Designing a minibinder against a bacterial helix-turn-helix transcriptional regulator

The target, a bacterial helix-turn-helix transcriptional regulator: MSEPGQPVFGEIIRDSRKKRGWSQTELGEKAGVSRPTIARVEANNDVTTATIAKIAHALGLTLELKGGD

The starting binder, 94 residues long: SDAEDVAAVRRLARRDSLDAFVRMLEAAGRLGRRNPTDGPAVVMYIGAETAEARAGRPVFRFPLQPSIRNLSAYKLRRLVRDRFGWSLVLEPSQ

Folding the sequences together gives this model.
């Protein structure tokens, strides 16, 4: 379930992949996960934190926890 | 003290449990509040190779702990928001 005013992980990942001209298969190869896993992530299905972090890394993104402000 | 909280973060980072992770974040939050910087007091780079305090800002390694590695990304986001008011986000690297 997404929150108002904040993009969900799947949208960010799909848009970043498309900007690079990569297929889901190609992103999976670069991230070390299967193409079906990429498809599930882009559809905002429940996946592990490790999976999001690996995919983000392949796209030049970082999964960050920020707080204490 | 800062020394006690740094020691707690280091010790808790070696343990594999959600409870240890939460307690590690509590210690890191205390460090961040005592050592303010521009921007958030705590930044954790999940999936990053190293996590160390820089310029008074705690940085944490993730996802090498199986309990956190296997946790749903959306559940983790909700947990840290609900318990700490923190954000789990995707940002451009560097």
């Amino acid at each position: 379930m997404s929150e108002p005013g904040q993009p969900v992980f799947g949208e960010i990942i799909r848009d970043s992949r498309k900007k690079r001209g990569w297929s889901q298969t190609e992103l999976g190869e670069k991230a070390g996960v299967s193409r079906p896993t990429i498809a599930r992530v882009e559809a905002n299905n429940d996946v592990t934190t490790a999976t999001i972090a690996k995919i983000a890394h392949a796209l030049g993104l970082t999964l960050e926890l920020k707080g204490g402000d | 003290s800062d020394a006690e909280d740094v020691a707690a973060v280091r010790r808790l980072a070696r343990r594999d449990s959600l409870d240890a992770f939460v307690r590690m974040l509590e210690a890191a939050g205390r460090l961040g509040r005592r050592n303010p910087t521009d921007g958030p007091a705590v930044v954790m780079y999940i999936g990053a190779e190293t996590a160390e305090a820089r310029a008074g800002r705690p940085v944490f390694r993730f996802p090498l702990q199986p309990s956190i590695r296997n946790l749903s990304a959306y559940k983790l986001r909700r947990l840290v928001r609900d318990r700490f008011g923190w954000s789990l986000v995707l940002e451009p690297s560097q």

The site centres on the target strand from Leu61 to Gly67, which pairs with binder strands 1 and 4. Nearby, a target helix presents hydrophobic Phe9, Ile12 and Ile13, while the target stretch from Asn44 to Ala50 meets binder helices 3 and 4 and their connecting loop. All structures here are computed, and binding effects are predicted by scoring those models, not measured. Each step mutates the parent sequence, the best binder so far.

Step 1 is Ser87Gln + Ser93Tyr. Ser87 pairs through its backbone with target Lys66, and loop residue Ser93 hydrogen-bonds to target Gly60, Leu61 and Thr62. Predicted binding is about the same, so the parent sequence stays. Tyr93 trades some of those bonds for packing and a bond to target His57, perhaps an even exchange.

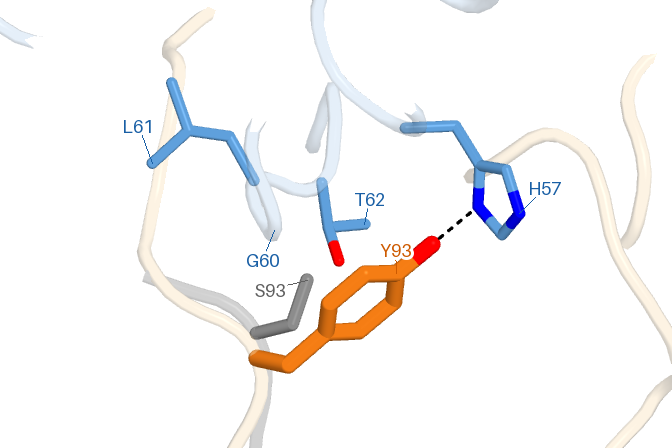
Ser93Tyr beside target His57, Gly60, Leu61 and Thr62, with the old side chain gray, the new one orange and the target blue. The close-ups each come from a single predicted structure, whose polar contacts are dashed; the text goes by what most predictions agree on, which may be fewer bonds.

Step 2 is Lys75Gln + Glu91Thr. Lys75, in helix 4, has no steady target contact, while Glu91, in strand 4, lies against target Glu64 and forms a salt bridge with target Lys66. The pair is superior by the score and becomes the parent sequence. Thr91 loses the bridge but hydrogen-bonds to target Glu64. Relief of repulsion between the acids may help, though neither mutation is tested alone.

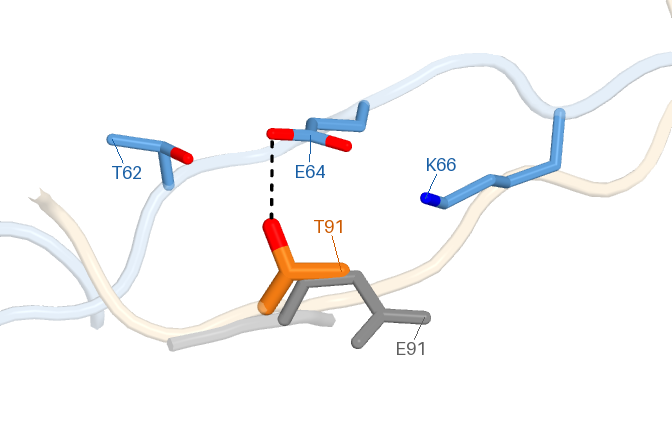
Glu91Thr with target Thr62, Glu64 and Lys66.

Step 3, Met44Asn + Val80Ile, alters residues in strand 1 and helix 4 that both rest on target Leu65. Predicted binding is weaker, and the pair is dropped. Ile80 keeps the contact but polar Asn44 hardly reaches it, which may leave the leucine less well covered.

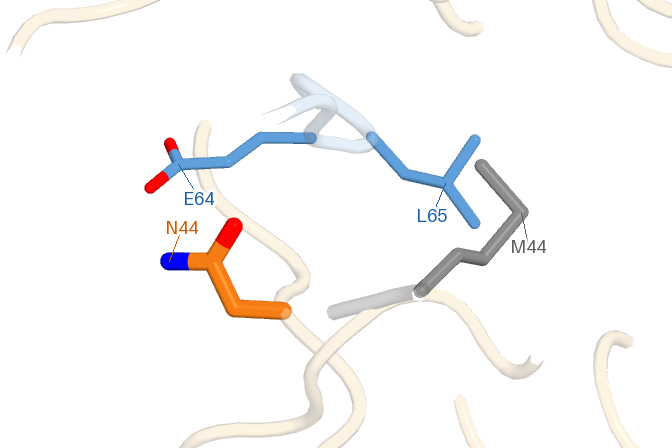
Met44Asn near target Glu64 and Leu65, with the old binder laid onto the new pose.

Step 4 is Val43Arg + Leu88Met. Val43 only grazes target Glu64, whereas Leu88 sits among target Phe9, Leu63 and Leu65. The result is level by the score, and neither is kept. Flexible Met88 reaches the same partners, and a salt bridge from Arg43 to target Glu64 brings no evident net gain.

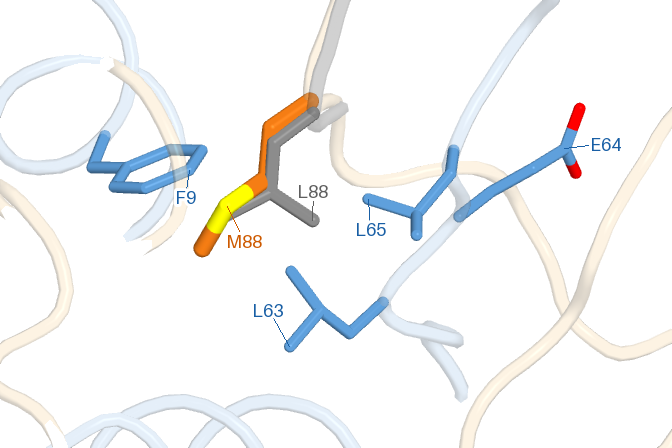
Leu88Met with target Phe9, Leu63 and Leu65.

Step 5 is Ala73Pro + Ser93Asn. The backbone of Ala73, in helix 4, bonds to target Asp46 and Val47, and Ser93 bonds to target Gly60. The pair is predicted to diminish binding greatly and is discarded. Asn93 adds a bond to target Thr62, while Pro73 gains packing but loses its backbone bonds. Proline's lack of an amide hydrogen plausibly contributes.

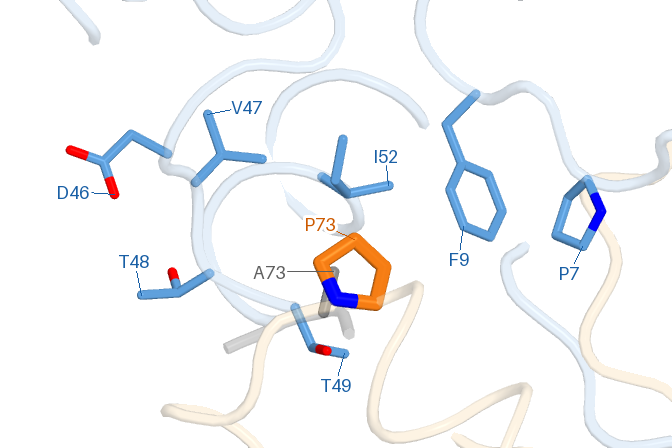
Ala73Pro with target Phe9, Asp46, Val47 and Ile52.

Step 6, Leu64Gly + Leu88Phe, changes a loop leucine that brushes target Thr49 and the strand leucine facing target Phe9, Leu63 and Leu65. It is far inferior by the score and is rejected. Phe88 also reaches target Thr49 and Glu64. The ring may crowd the site, or glycine may loosen the binder's loop.

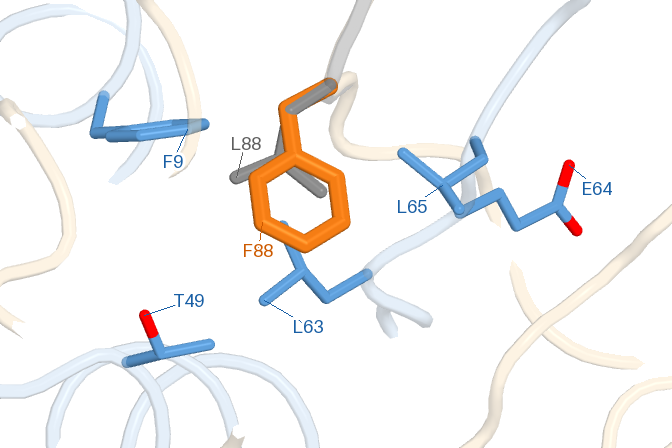
Leu88Phe with target Phe9, Thr49, Leu63 and Leu65.

Step 7 is Ile68Gln + Leu90Phe. Ile68, in helix 3, scarcely meets target Thr49, while Leu90 nestles against target Phe9, Ile12, Ile13, Leu61 and Leu63. Predicted binding is much weaker, so the parent sequence stands. Phe90 extends to target Ile52 and Ala56, but touching more need not mean fitting better. The ring may be too large, and Gln68 may also disturb the binder's own packing.

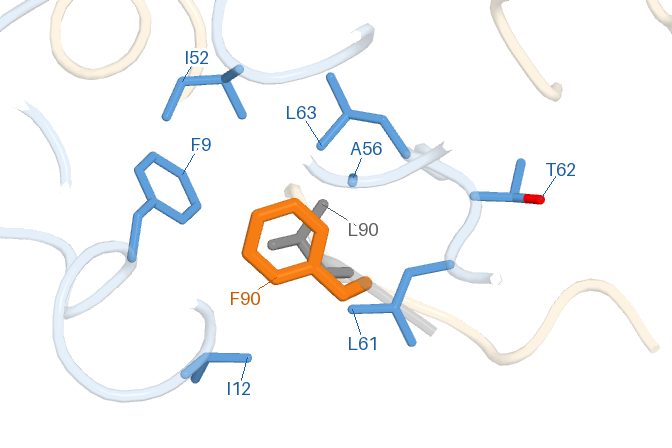
Leu90Phe with target Phe9, Ile12, Ile52, Ala56 and Leu63.

Step 8 is Leu76His + Val89Ile. Leu76, in helix 4, leans on target Thr49, and Val89 lies against target Glu64 and Lys66. Far inferior by the score, the pair is set aside. Ile89 keeps valine's contacts, so suspicion falls on His76, which replaces nonpolar packing with a hydrogen bond to target Thr49.

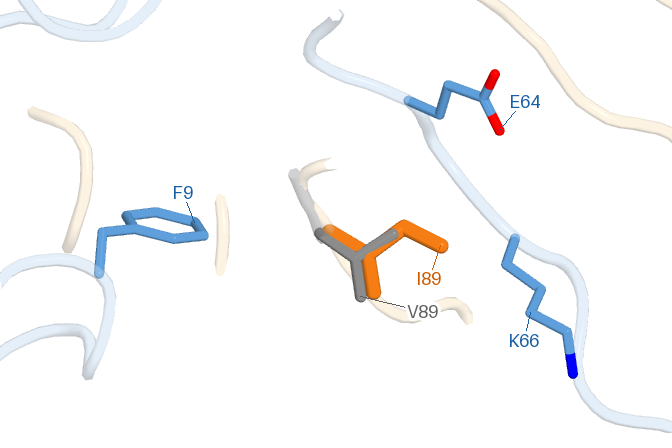
Val89Ile with target Phe9, Glu64 and Lys66.

Step 9 is Leu71Val + Arg77Leu. The backbone of Leu71 bonds to target Thr49, and Arg77 bonds to the backbone of target Gln6. The mutations are predicted to diminish binding and are not kept. Val71 retains only part of its bonding, and Leu77 exchanges its bond for contact with target Phe9, which apparently fails to compensate.

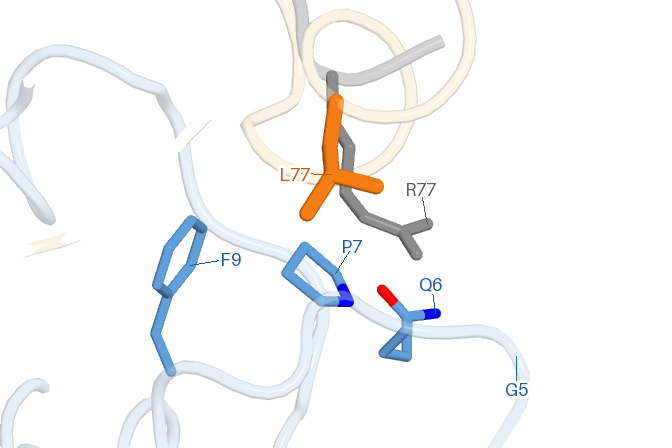
Arg77Leu with target Gln6, Pro7 and Phe9.

Step 10 is Met44Tyr + Arg69Thr. Met44 touches target Leu65, and Arg69, in helix 3, both touches target Ala50 and bonds to its backbone. Predicted binding is much weaker, and both are dropped. Tyr44 finds no steady partner and Thr69 loses the backbone bond, so either could be responsible.

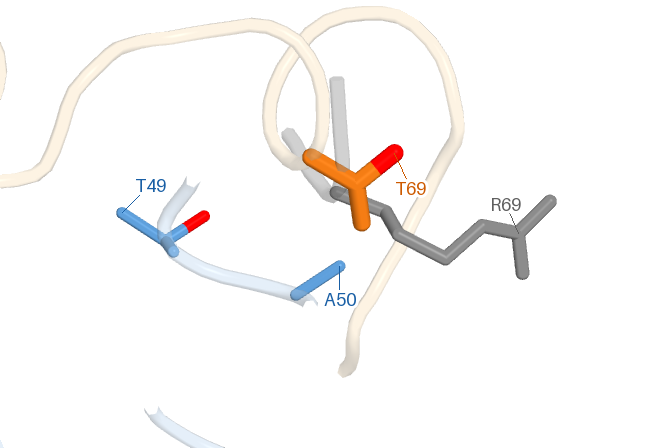
Arg69Thr with target Thr49 and Ala50.

Step 11, Arg77Asn + Leu90His, replaces the arginine bonded to target Gln6 and the leucine in the target's hydrophobic patch. The variant is far inferior by the score and goes no further. The pose shifts, Asn77 rests on target Pro7, and His90 keeps only target Leu61. A polar ring probably suits this greasy surface poorly.

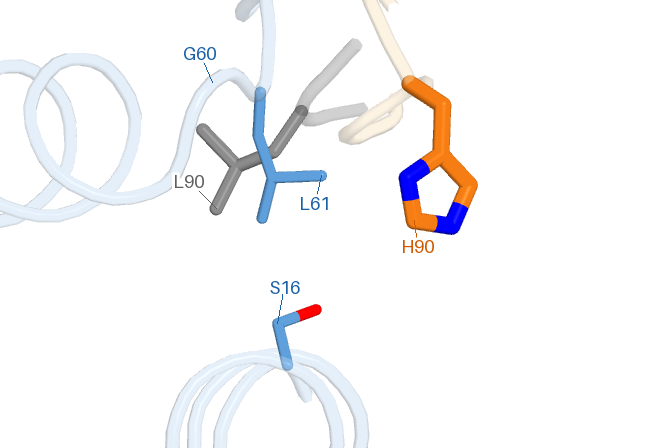
Leu90His near target Ser16, Gly60 and Leu61, with the old binder laid onto the new pose.

Step 12 is Leu71Tyr + Thr91Arg. Leu71 holds target Thr49 through its backbone, and Thr91 hydrogen-bonds to target Glu64. Predicted binding is weaker, leaving the parent sequence in place. Tyr71 keeps its bonds and Arg91 forms a salt bridge with target Glu64, so these contacts do not explain the loss.

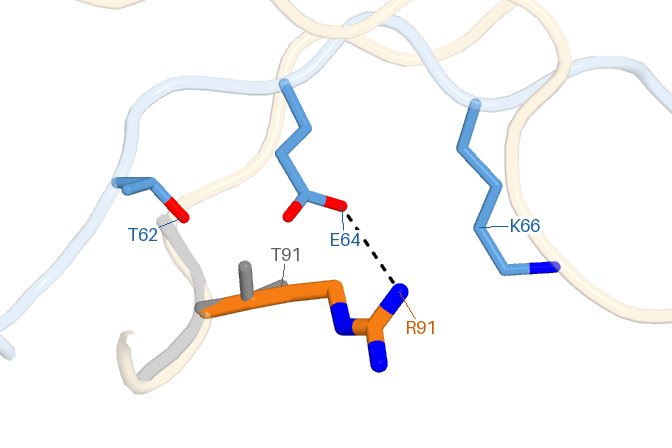
Thr91Arg with target Thr62, Glu64 and Lys66.

Step 13 is Ala73Arg + Ser93Thr. Ala73 bonds to target Asp46 and Val47, and Ser93 to target Gly60. The pair is predicted to diminish binding sharply and is rejected. Thr93 adds a bond to target Thr62. Arg73 keeps the backbone bonds but presses on target Phe9 and Ile52, probably an awkward setting for a large charged group.

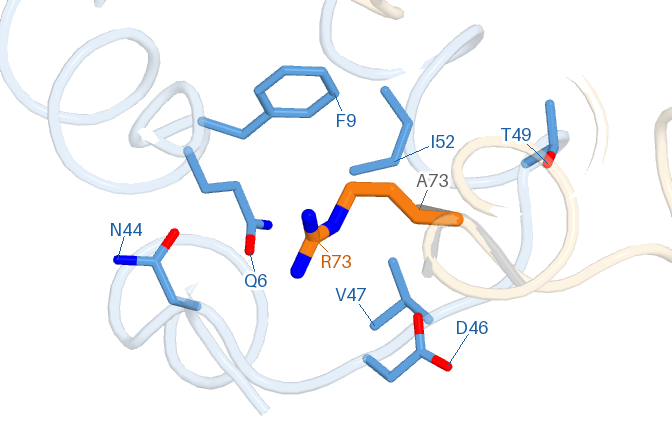
Ala73Arg with target Phe9, Asp46, Val47 and Ile52.

Step 14 is Tyr45Arg + Ser93Thr. In the parent sequence Tyr45, on strand 1, has no steady target contact, and Ser93 bonds to target Gly60. The pair is predicted to boost binding and is carried forward. Arg45 lies across target Thr62 and Glu64, where its positive charge may complement the acid, and Thr93 bonds to target Gly60, Leu61 and Thr62. Binder Tyr74 also regains target Phe9 and Asn44. Since Thr93 is tolerated here, Arg73 is the likely cause of the previous loss.

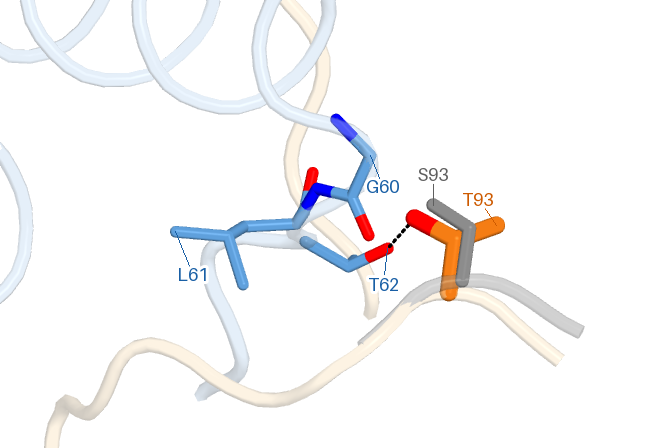
Ser93Thr with target Gly60, Leu61 and Thr62.

Step 15 is Ile46Trp + Val80Arg. Ile46 pairs with target Leu63 and packs against it and target Leu65, which Val80 also touches. The variant is far inferior by the score and is discarded. It cannot be placed reliably on the target, so its contacts are unknown. Added bulk and charge in a hydrophobic cluster are plausible causes.

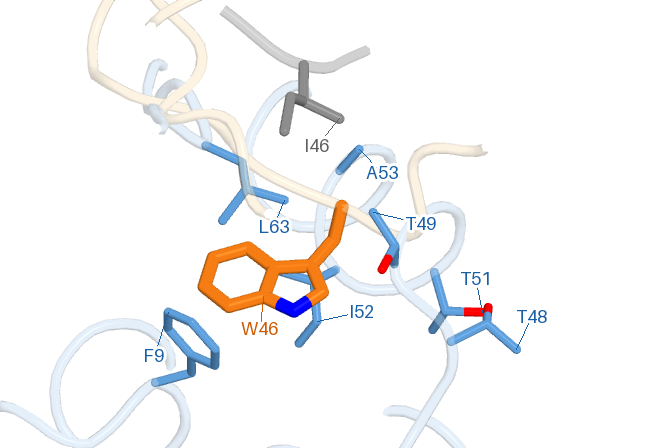
Ile46Trp near target Phe9, Thr49, Ile52 and Leu63, with the variant laid onto the earlier design's pose.

Step 16 is Met44Ile + Arg45Tyr. Met44 pairs with the backbone of target Leu65, and Arg45 covers target Thr62 and Glu64. Predicted binding is weaker, and neither is retained. Ile44 adds packing on target Leu65 and Tyr45 keeps arginine's partners, so the lost charge may matter, although isoleucine could share the blame.

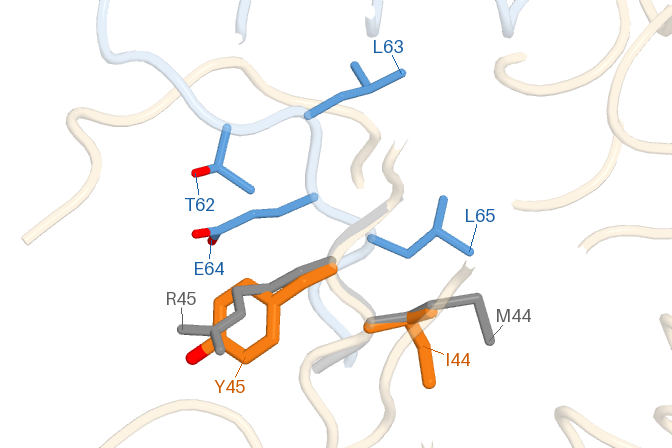
Met44Ile + Arg45Tyr along target Thr62 to Leu65.

Step 17 is Pro58Phe + Thr93Ser. Loop residue Pro58 has no lasting target contact, and Thr93 bonds to target Gly60, Leu61 and Thr62. Predicted binding is essentially unchanged, and the parent sequence stays. Ser93 makes the same bonds, suggesting that a small hydroxyl side chain suffices and that Arg45 matters more in step 14.

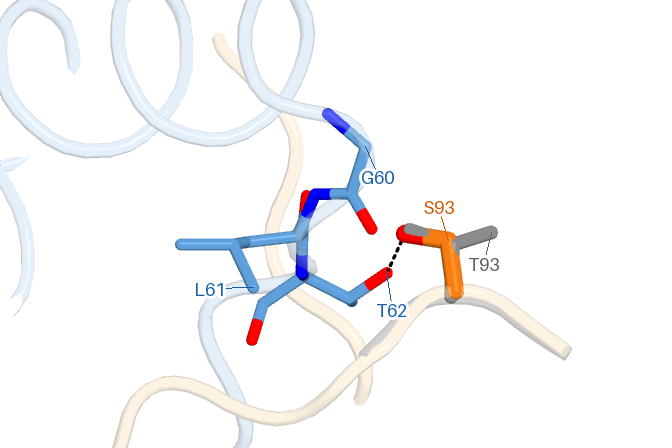
Thr93Ser with target Gly60, Leu61 and Thr62.

Step 18 is Ala41Asn + Ser72His. Ala41 meets target Gly67 and Gly68, and Ser72 hydrogen-bonds to target Asp46. The variant is comparable by the score and is not adopted. Asn41 adds a bond to target Gly68, while His72 swaps its bond for packing along target Asp46 to Thr48, changes that may be minor or may cancel.

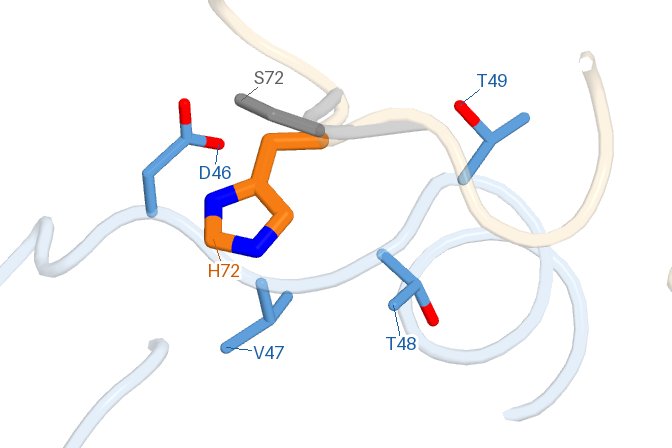
Ser72His with target Asp46, Val47 and Thr48.

Step 19 is Ser87Tyr + Leu90Tyr. Ser87 pairs with target Lys66, and Leu90 fits against target Phe9, Ile12, Ile13 and Leu63. Predicted binding is much weaker, and the pair is dropped. Tyr87 keeps its pairing, but Tyr90 spreads to target Ile52, Ala56 and Leu61, while binder Tyr74 loses target Phe9 and Asn44. Again a ring at position 90 seems to fit poorly.

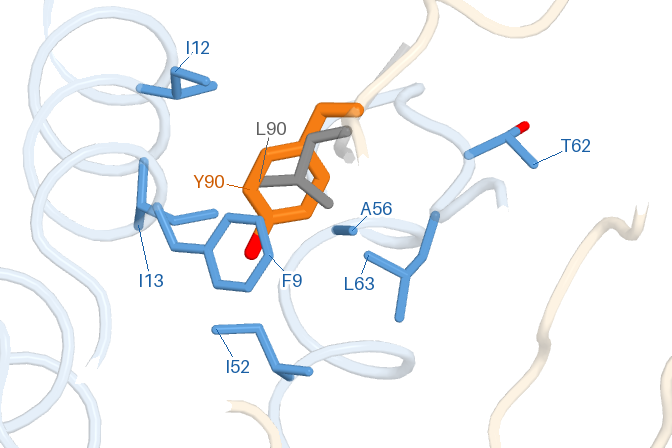
Leu90Tyr with target Phe9, Ile12, Ile13, Ile52 and Leu63.

The best design comes from step 14 and carries Tyr45Arg + Lys75Gln + Glu91Thr + Ser93Thr. Its predicted binding is far stronger than that of the starting binder, and its interface is modelled with confidence.

The final sequence: SDAEDVAAVRRLARRDSLDAFVRMLEAAGRLGRRNPTDGPAVVMRIGAETAEARAGRPVFRFPLQPSIRNLSAYQLRRLVRDRFGWSLVLTPTQ

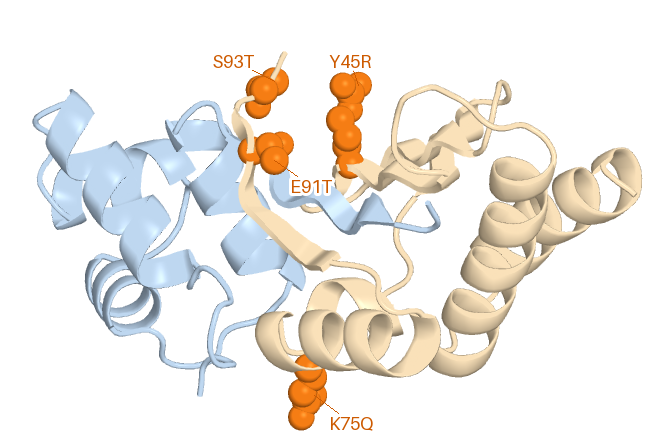
The whole final complex, with the target pale blue, the binder pale orange and the side chains that differ from the start as orange spheres.

The predictions favor a binder that holds the target strand through backbone bonds from strands 1 and 4, and target Val47, Thr49 and Ala50 through the backbones of binder residues 73, 71 and 69. Against the hydrophobic surface around target Phe9, Leu63 and Leu65, they favor keeping binder Met44, Ile46, Val80 and Leu90, with leucine or methionine at 88, leucine at nearby 76 and a small alanine at 73. Near target Thr62 and Glu64, they favor arginine at binder position 45, threonine at 91, and serine or threonine at 93.

Because the mutations come in pairs, what to avoid is inferred. The predictions argue against rings at binder positions 88 and 90, proline or arginine at 73, and added bulk or polarity at 44, 46, 76 and 80. An extra contact or salt bridge is not by itself a sign of stronger predicted binding.